# Editing an antibody Fv against archaeal Rpo5

The target is the archaeal DNA-directed RNA polymerase subunit Rpo5.

Target sequence: MTDQKPKIQIKPSEHVLVPKHEIVGEEERRTILERYGIRPDQLPYILSSDPAAKEIGAQPGDIVKVTRRSQTAGVSIYYRYVVEG

Starting antibody Fv: VH: QVQLEQSGAEVKKPGSSVKVSCKASGPTSPFNHDSWVRQAPGQGLEWMGRINPYNGITNYAQKFQGRVTFTADKSTATSYMELRSLKSEDTAVYYCARNELIPNDLHIVVWGLGTTVTVSS VL: DIVMTQSPLSLPVIPGEPASISCRSSQSLYLSNFGNLLDWYLQKPGQSPQLLIYLASNRASGVPDRFSGSGSGTDFTLTISRVEAEDVGVYYCLQDYDPKGPTFGGGTKLEIK

The two are predicted to dock like this:
């Protein structure tokens, strides 16, 4: 049993310093797992209680795509596995 | 940086099998894969497949499907490539190589020194 | 299967001059969210291959800035702005777009004239 009592939440998607978070659809999920040659739980984690995960309604077992934009590096994309917590 | 140490040269008869080892030392990640790539004398590079040593998931090149088996022993950080039913055309240098996630996709980054396998009667 | 065609097969150069190597694929190597799935390798005489360029245009760690990659889709170029003697060897492109696995181009041998 975990302590899952989050505080009042800012909408992370509206904060300029927070990367965009999206739940990955079924087709993209399959592509990523096949390309990386991994099981979903081998991805880095994000807690279901994380403000960015809560804002998009991500549930344990989902994969979340994180998009970071940079003036110099362009767009960086990486993936997180949602775990309960 | 990871280092890959391969087993020594082998001389084999047609119809036999060979098993080449690849021991990794240094940093690791659950995303790492070990690729196997061969190069026949005077020829280019030929990808044979890869294995994720953490979970055992494999991807075999179609040409080798059914004839090659990759395994990994996580406790010794060693991957293995076994090629069966050897023919003279299988004479080559066999490389193991480490795939790493850079930044968000796998690329072959580090190569072993290669293992020469000679198939002759 | 994705066919990778490199040209030229052999490229004699004078040290200090530029060199350019072409790699063409039979279909686009662009994958949304990943980019152009084309890498370049150099195999120096008697050595194992080494990564030079990943995702068409990014230099790998420790690779000198005289190496650059360009192109997209089906047409890719590796450029050496000033060839040095240590650059001799065989250059390979590699596609990793195909779910059936990556394939190498046939190679381009760079030699000092």
């Amino acid at each position: 049993m975990t302590d899952q009592k989050p505080k009042i939440q800012i909408k992370p998607s509206e904060h300029v310093l927070v990367p965009k978070h999206e739940i990955v659809g079924e087709e993209e999920r399959r592509t990523i797992l096949e390309r990386y040659g991994i099981r979903p739980d081998q991805l880095p984690y994000i807690l279901s209680s994380d403000p960015a995960a809560k804002e998009i309604g991500a549930q344990p077992g989902d994969i979340v795509k994180v998009t970071r934009r940079s003036q110099t590096a362009g767009v960086s994309i990486y993936y997180r596995y949602v775990v309960e917590g | 940086q990871v280092q890959l140490e391969q087993s020594g040269a082998e001389v084999k008869k047609p119809g036999s099998s060979v098993k080449v080892s690849c021991k990794a030392s240094g940093p690791t990640s659950p995303f790492n894969h070990d690729s196997w790539v061969r190069q026949a004398p005077g020829q280019g590079l030929e990808w044979m497949g890869r294995i994720n040593p953490y979970n055992g998931i494999t991807n075999y090149a179609q040409k080798f499907q059914g004839r090659v088996t990759f395994t990994a022993d996580k406790s010794t950080a060693t991957s293995y490539m076994e090629l069966r039913s050897l023919k003279s055309e299988d004479t080559a240098v066999y490389y193991c190589a480490r795939n790493e996630l850079i930044p968000n996709d796998l690329h072959i980054v580090v190569w072993g020194l290669g293992t020469t396998v000679t198939v002759s009667s | 299967d994705i066919v990778m065609t490199q040209s030229p097969l052999s490229l004699p150069v004078i040290p200090g001059e530029p060199a350019s190597i072409s790699c063409r694929s039979s279909q686009s190597l662009y994958l949304s969210n990943f980019g152009n799935l084309l890498d370049w390798y150099l195999q120096k005489p008697g050595q194992s291959p080494q990564l030079l360029i990943y995702l068409a245009s990014n230099r790998a760690s420790g690779v000198p800035d005289r190496f650059s990659g360009s192109g997209s889709g089906t047409d890719f170029t590796l450029t050496i702005s000033r060839v040095e003697a240590e650059d001799v060897g065989v250059y390979y492109c590699l596609q990793d777009y195909d779910p059936k696995g990556p394939t190498f181009g046939g190679g381009t041998k760079l030699e000092i004239k």

All structures and binding outcomes here are computed predictions, not measurements.

## Round 1: H:F31->G + H:D105->N

Would these edits tighten or loosen the grip on the target?

Result: Loosen it greatly, by prediction.

H: and L: mark the binder's heavy and light chains, each numbered sequentially; target residues have no prefix. H:F31, in CDR-H1, rests against Y36, I38, L43 and P44, while H:D105, in CDR-H3, forms a salt bridge with R35. With both ring and charge removed, the binder cannot be placed reliably. Either loss could be responsible. The starting design remains the incumbent, our best so far.

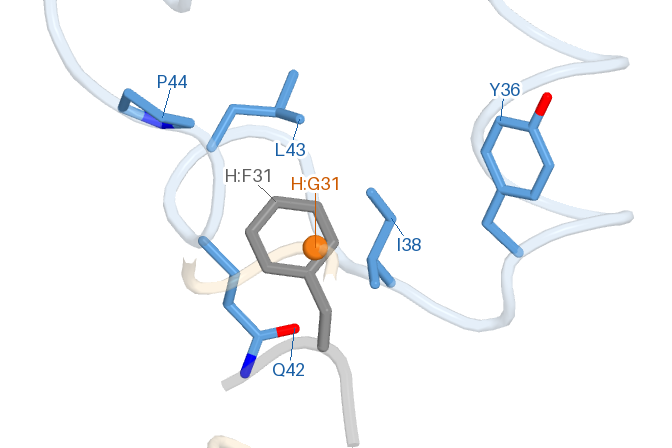
H:F31->G near target Y36, I38, L43 and P44, with the old side chain gray, the new one orange and target residues blue. Here and below, any dashes link polar atoms that lie close in one sampled model; a bond that most other predictions lack is treated as absent in the text.

## Round 2: H:P30->V + H:P103->G + L:D96->S

Does binding get worse or better with this variant?

Result: Much better, the prediction says.

In CDR-L3, L:S96 gives up the aspartate's salt bridge to R35 but keeps its backbone hydrogen bond there. H:V30 only grazes I38 and Q42, as the proline did, and position H:103 still makes no lasting contact. Elsewhere, H:R50 gains hydrogen bonds to the backbone of E34 and R35, while H:N104 loses its bond to the I77 backbone. Removing prolines may let the loops settle differently, but no edit is isolated. All three enter the incumbent.

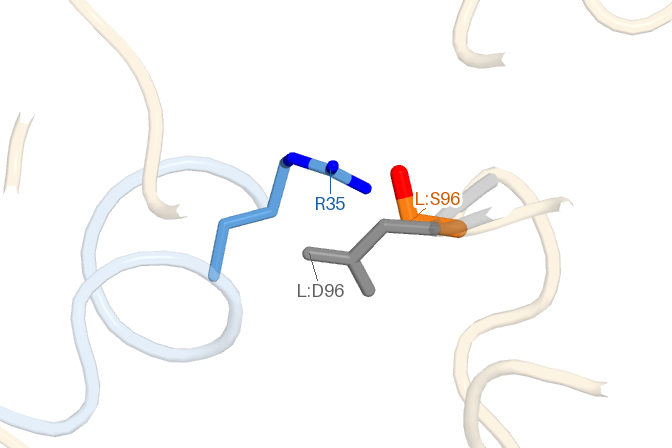
L:D96->S beside target R35.

## Round 3: L:F34->V

After this edit, does the binder hold the target more or less avidly?

Result: Far less avidly, as modelled.

L:F34, in CDR-L1, lies against R35 on a target helix. With valine, no convincing bound arrangement emerges. An aromatic ring offers arginine a broad surface that a short, branched side chain probably cannot replace. The phenylalanine stays.

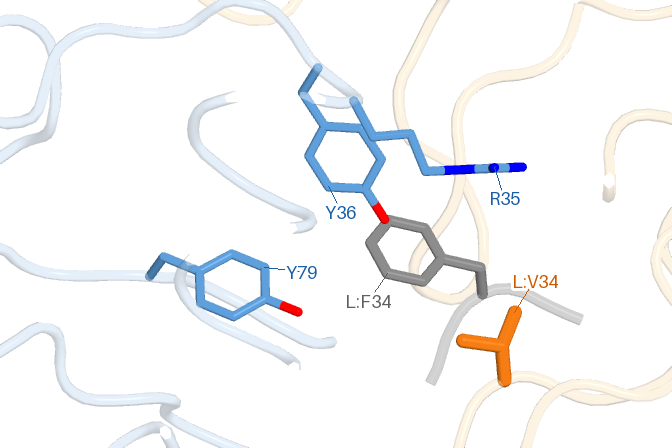
L:F34->V near target R35, Y36 and Y79.

## Round 4: H:L101->I + L:Y97->D

Were the binder to carry these edits, how would it fare against the incumbent?

Result: It is predicted to fare far worse.

H:I101, in CDR-H3, still sits against Y36, and L:D97 brushes R35 just as the tyrosine did. The contacts therefore do not explain the drop. Neither edit is kept.

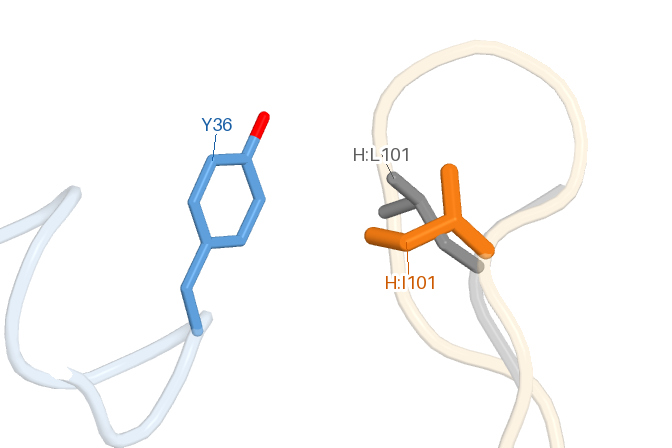
H:L101->I beside target Y36.

## Round 5: H:N55->T + L:F34->R

Plainly put, does this pair help or harm binding?

Result: It harms predicted binding severely.

H:N55, in CDR-H2, hydrogen-bonds to Q42 and the G37 backbone, while L:F34 leans on R35. The variant has no dependable placement. Threonine may not reach the asparagine's partners, and arginine brings a positive charge toward R35; either could matter. The incumbent stands.

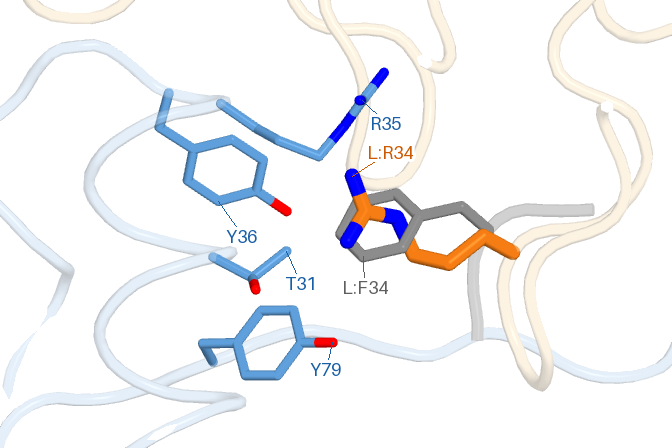
L:F34->R, overlaid on the earlier design's pose, near target T31, R35, Y36 and Y79.

## Round 6: L:D98->N

Does this edit make the association less stable?

Result: No, the computed association becomes more stable.

Neither residue at this CDR-L3 position steadily touches the target, but the neighbors' contacts change. The L:Y97 backbone now hydrogen-bonds to R35, L:P99 meets R35, and L:K100 meets E34, although H:H33 loses its bond to the Y36 backbone. Removing a negative charge may help the loop approach acidic E34. The edit joins the incumbent.

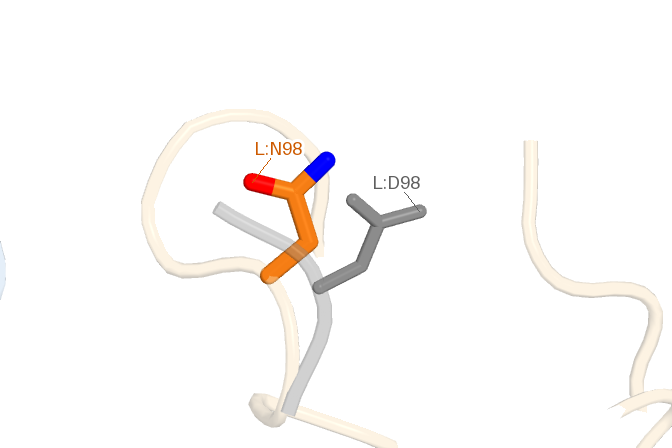
L:D98->N, with no target residue near enough to draw.

## Round 7: H:L101->K

Would lysine here tighten or loosen the grip?

Result: Likely neither; predicted binding is about the same.

Like leucine, H:K101 rests on Y36. Its long hydrocarbon stem can plausibly stand in for leucine's nonpolar surface. With no clear gain, the incumbent keeps H:L101.

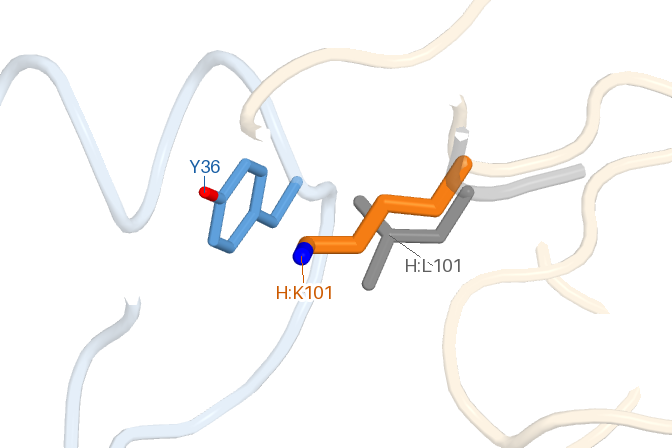
H:L101->K beside target Y36.

## Round 8: H:F31->E + H:L106->A

Can you tell whether binding gets worse or better with this pair?

Result: Far worse, according to the prediction.

H:F31 covers Y36, I38 and L43, and H:L106 reaches Y36 from CDR-H3. Once they are replaced, the binder's position becomes uncertain. Putting a charge against this largely nonpolar patch and shortening the leucine may both undermine the packing around Y36. Both edits are dropped.

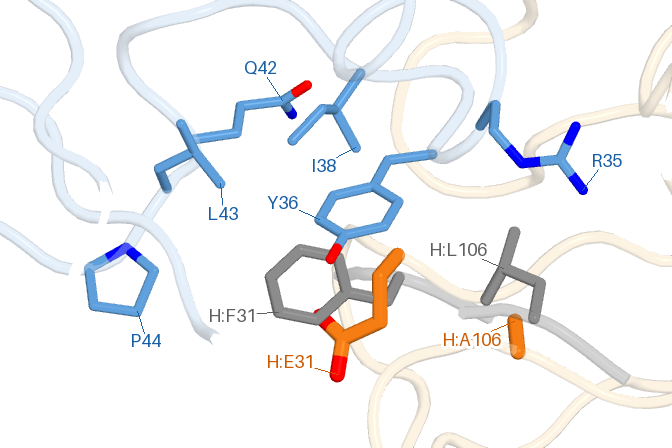
H:F31->E + H:L106->A, overlaid on the earlier design's pose, near target R35, Y36, I38 and L43.

## Round 9: H:I57->E + L:L37->W

Does this variant bind more or less avidly?

Result: Much less avidly, the modelling suggests.

H:I57, in CDR-H2, packs against I38, whereas glutamate finds no steady partner. In CDR-L1, L:W37 keeps the leucine's contact with R35. H:N104 gains packing with I77, and L:F34 with E28 and T31, but H:H33 leaves G37 and H:R50 loses its bonds to the E34 and R35 backbone. The gains apparently cannot offset the losses, and the incumbent holds.

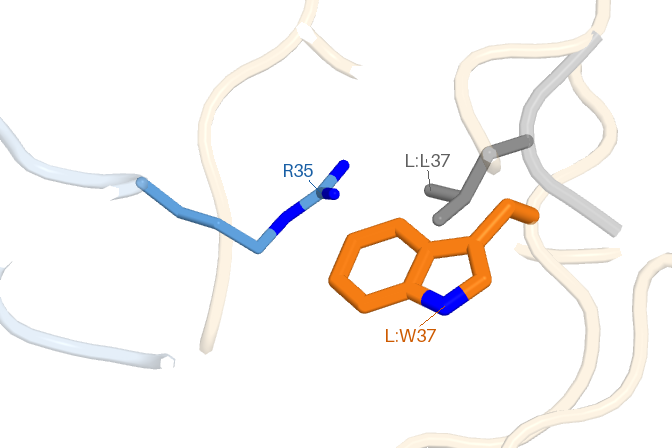
L:L37->W beside target R35.

## Round 10: L:P99->W

How would a binder carrying this edit compare with the incumbent?

Result: It is expected to bind less well.

L:P99 touches R35; tryptophan reaches both R35 and E34, and H:H33 regains its bond to the Y36 backbone. However, neighboring L:K100 loses its packing and salt bridge with E34. The large ring may displace a more useful charge pair. Proline stays.

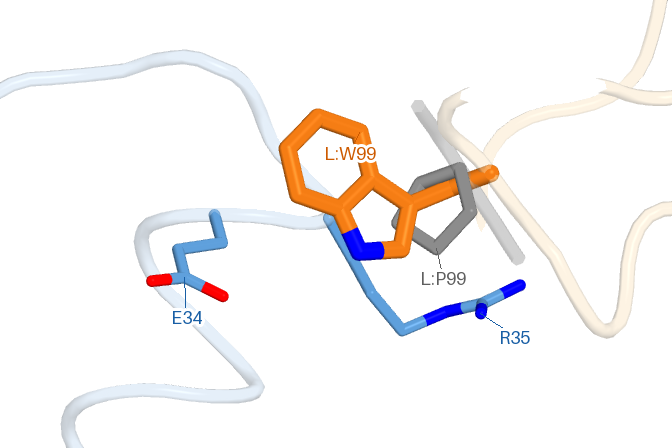
L:P99->W beside target E34 and R35.

## Round 11: H:N104->F + H:L106->D

Do these CDR-H3 edits help or harm binding?

Result: They do great harm to predicted binding.

In the incumbent, H:N104 hydrogen-bonds to Y36 through its own backbone, and H:L106 presses against the same tyrosine. The variant yields no trustworthy complex. Burying aspartate beside Y36 is a plausible cost, though we cannot separate it from the phenylalanine's effect. Neither edit advances.

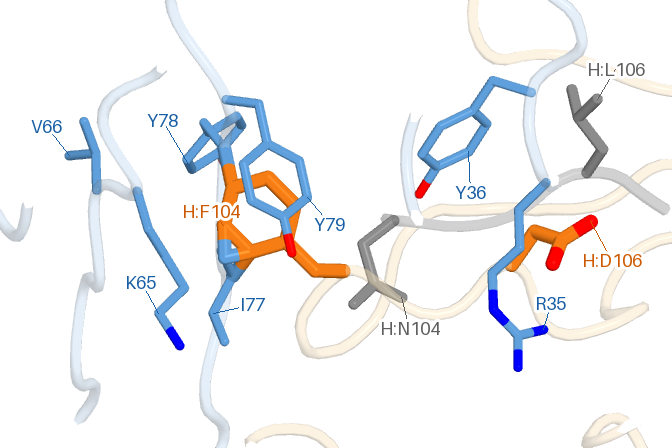
H:N104->F + H:L106->D near target R35, Y36, K65, I77 and Y79.

## Round 12: H:Y54->F + H:L101->Q

Does this pair destabilize the association?

Result: Yes, the modelled association becomes much less stable.

H:Y54, in CDR-H2, only skims Q42, and phenylalanine loses even that. H:Q101 retains just a trace of the leucine's contact with Y36, and L:L31 comes away from R35. Since lysine is tolerated at H:101, lost packing seems a better explanation than polarity alone, though either edit may contribute. The incumbent is unchanged.

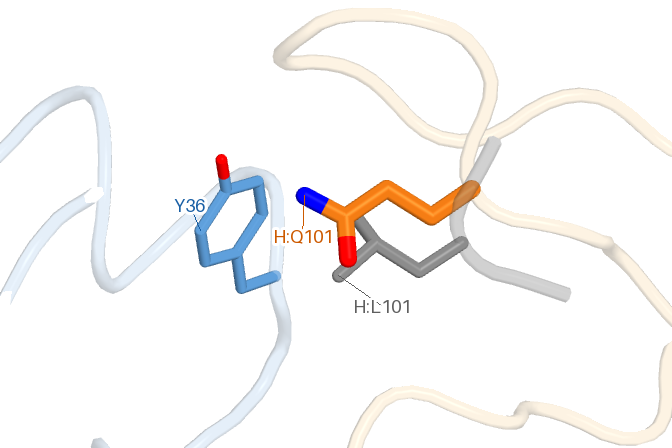
H:L101->Q beside target Y36.

## Round 13: H:Y54->S + H:N104->I

Would the grip tighten or loosen with these edits?

Result: It is predicted to tighten.

H:S54 turns the tyrosine's glancing contact with Q42 into a hydrogen bond. H:I104 keeps the backbone bond to Y36 and adds packing against I77 and Y79 on a target strand. A small hydroxyl plausibly suits glutamine's amide, and a branched hydrocarbon the strand's nonpolar surface. Neither edit can claim sole credit, and both enter the incumbent.

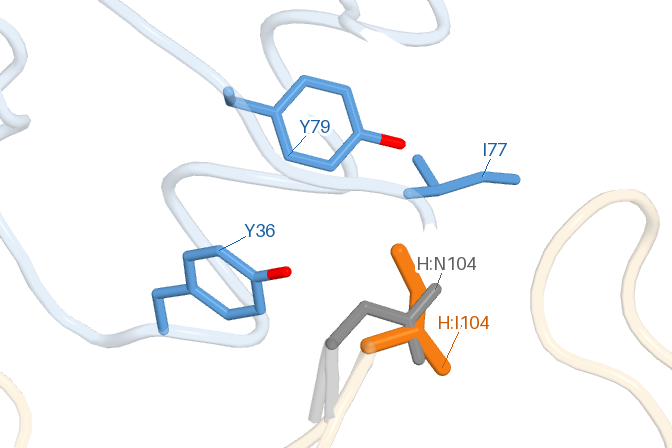
H:N104->I beside target Y36, I77 and Y79.

## Round 14: H:S54->D + H:N55->D + H:L101->Y

Is binding worse or better with this combination?

Result: Far worse, as computed.

H:S54 and H:N55 both hydrogen-bond to Q42, H:N55 also bonds to the G37 backbone, and H:L101 meets Y36. The variant cannot be positioned with confidence. Adjacent aspartates may repel each other, and their charged side chains cannot donate hydrogen bonds; tyrosine might also crowd Y36. All three are discarded.

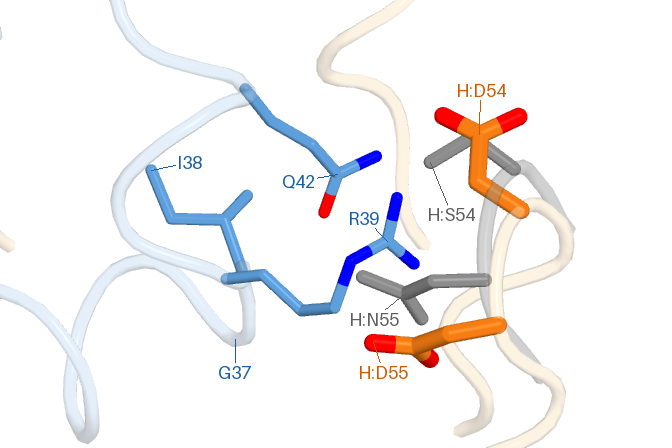
H:S54->D + H:N55->D, overlaid on the earlier design's pose, near target G37, I38, R39 and Q42.

## Round 15: H:L106->Y

With tyrosine here, is the target held more or less avidly?

Result: Far less avidly, by prediction.

H:Y106 contacts Y36 as leucine did, and H:H33 gains packing with Y36 and a bond to its backbone. Yet H:L101 leaves Y36, H:H33 leaves G37, and H:V30 leaves Q42. The larger ring seems to keep its own contact at its neighbors' expense. Leucine remains.

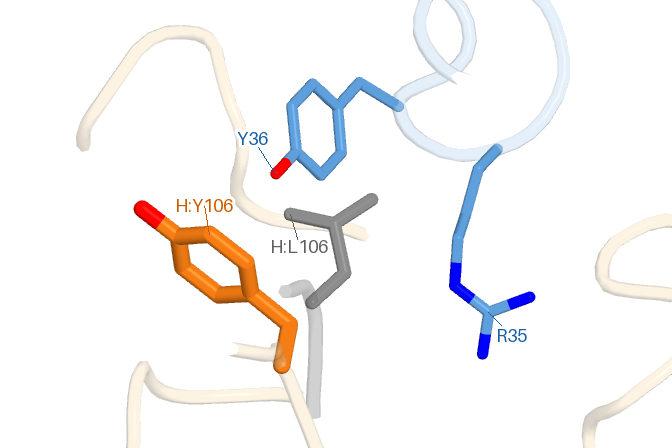
H:L106->Y beside target R35 and Y36.

## Round 16: L:F34->W + L:L37->N

How would this CDR-L1 variant fare relative to the incumbent?

Result: Its predicted binding is much worse.

L:F34 and L:L37 both lie against R35, and replacing them leaves no reliable binding geometry. Tryptophan may be too bulky, or asparagine too polar; this pair cannot tell us which. Neither edit is kept.

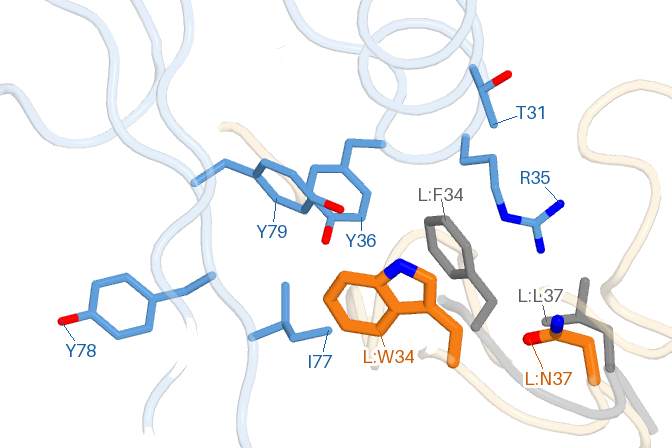
L:F34->W + L:L37->N, overlaid on the earlier design's pose, near target T31, R35, Y36 and Y79.

## The resulting design

The best design overall is the incumbent from round 13, predicted to bind far better than the start, with a confidently modelled interface. It carries H:P30->V + H:Y54->S + H:P103->G + H:N104->I + L:D96->S + L:D98->N.

Final sequence: VH: QVQLEQSGAEVKKPGSSVKVSCKASGPTSVFNHDSWVRQAPGQGLEWMGRINPSNGITNYAQKFQGRVTFTADKSTATSYMELRSLKSEDTAVYYCARNELIGIDLHIVVWGLGTTVTVSS VL: DIVMTQSPLSLPVIPGEPASISCRSSQSLYLSNFGNLLDWYLQKPGQSPQLLIYLASNRASGVPDRFSGSGSGTDFTLTISRVEAEDVGVYYCLQSYNPKGPTFGGGTKLEIK

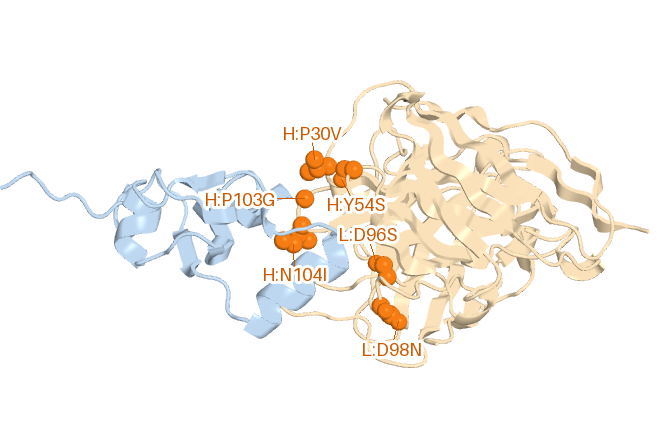
The whole final complex, with the target pale blue, the binder pale orange and side chains that differ from the start as orange spheres.

## What does this target want from a binder?

The predictions favor a close fit around R35 and Y36. For R35, that means phenylalanine at L:34, nonpolar support from L:L31, L:L37 and L:P99, and a salt bridge from H:D105. Another acid at L:96 appears dispensable. Neutral asparagine is favored over aspartate at L:98, with L:K100 pairing with E34 and H:R50 bonding to the helix backbone.

Around Y36 and I38, the favored side chains are aromatic H:F31 and aliphatic H:I57 and H:L106, while H:101 accepts leucine or lysine. Small, neutral hydrogen-bonding residues at H:52, H:54 and H:55 suit G37 and Q42, and H:I104 extends the packing to I77 and Y79, although H:S54 and H:I104 are supported only as a pair.

The predictions argue against valine at L:34, tyrosine at H:106 and tryptophan at L:99, each tested alone. Less directly, the combined edits warn against new acids facing the nonpolar patch or Q42. Added contacts appear most useful when they leave the surrounding interface intact.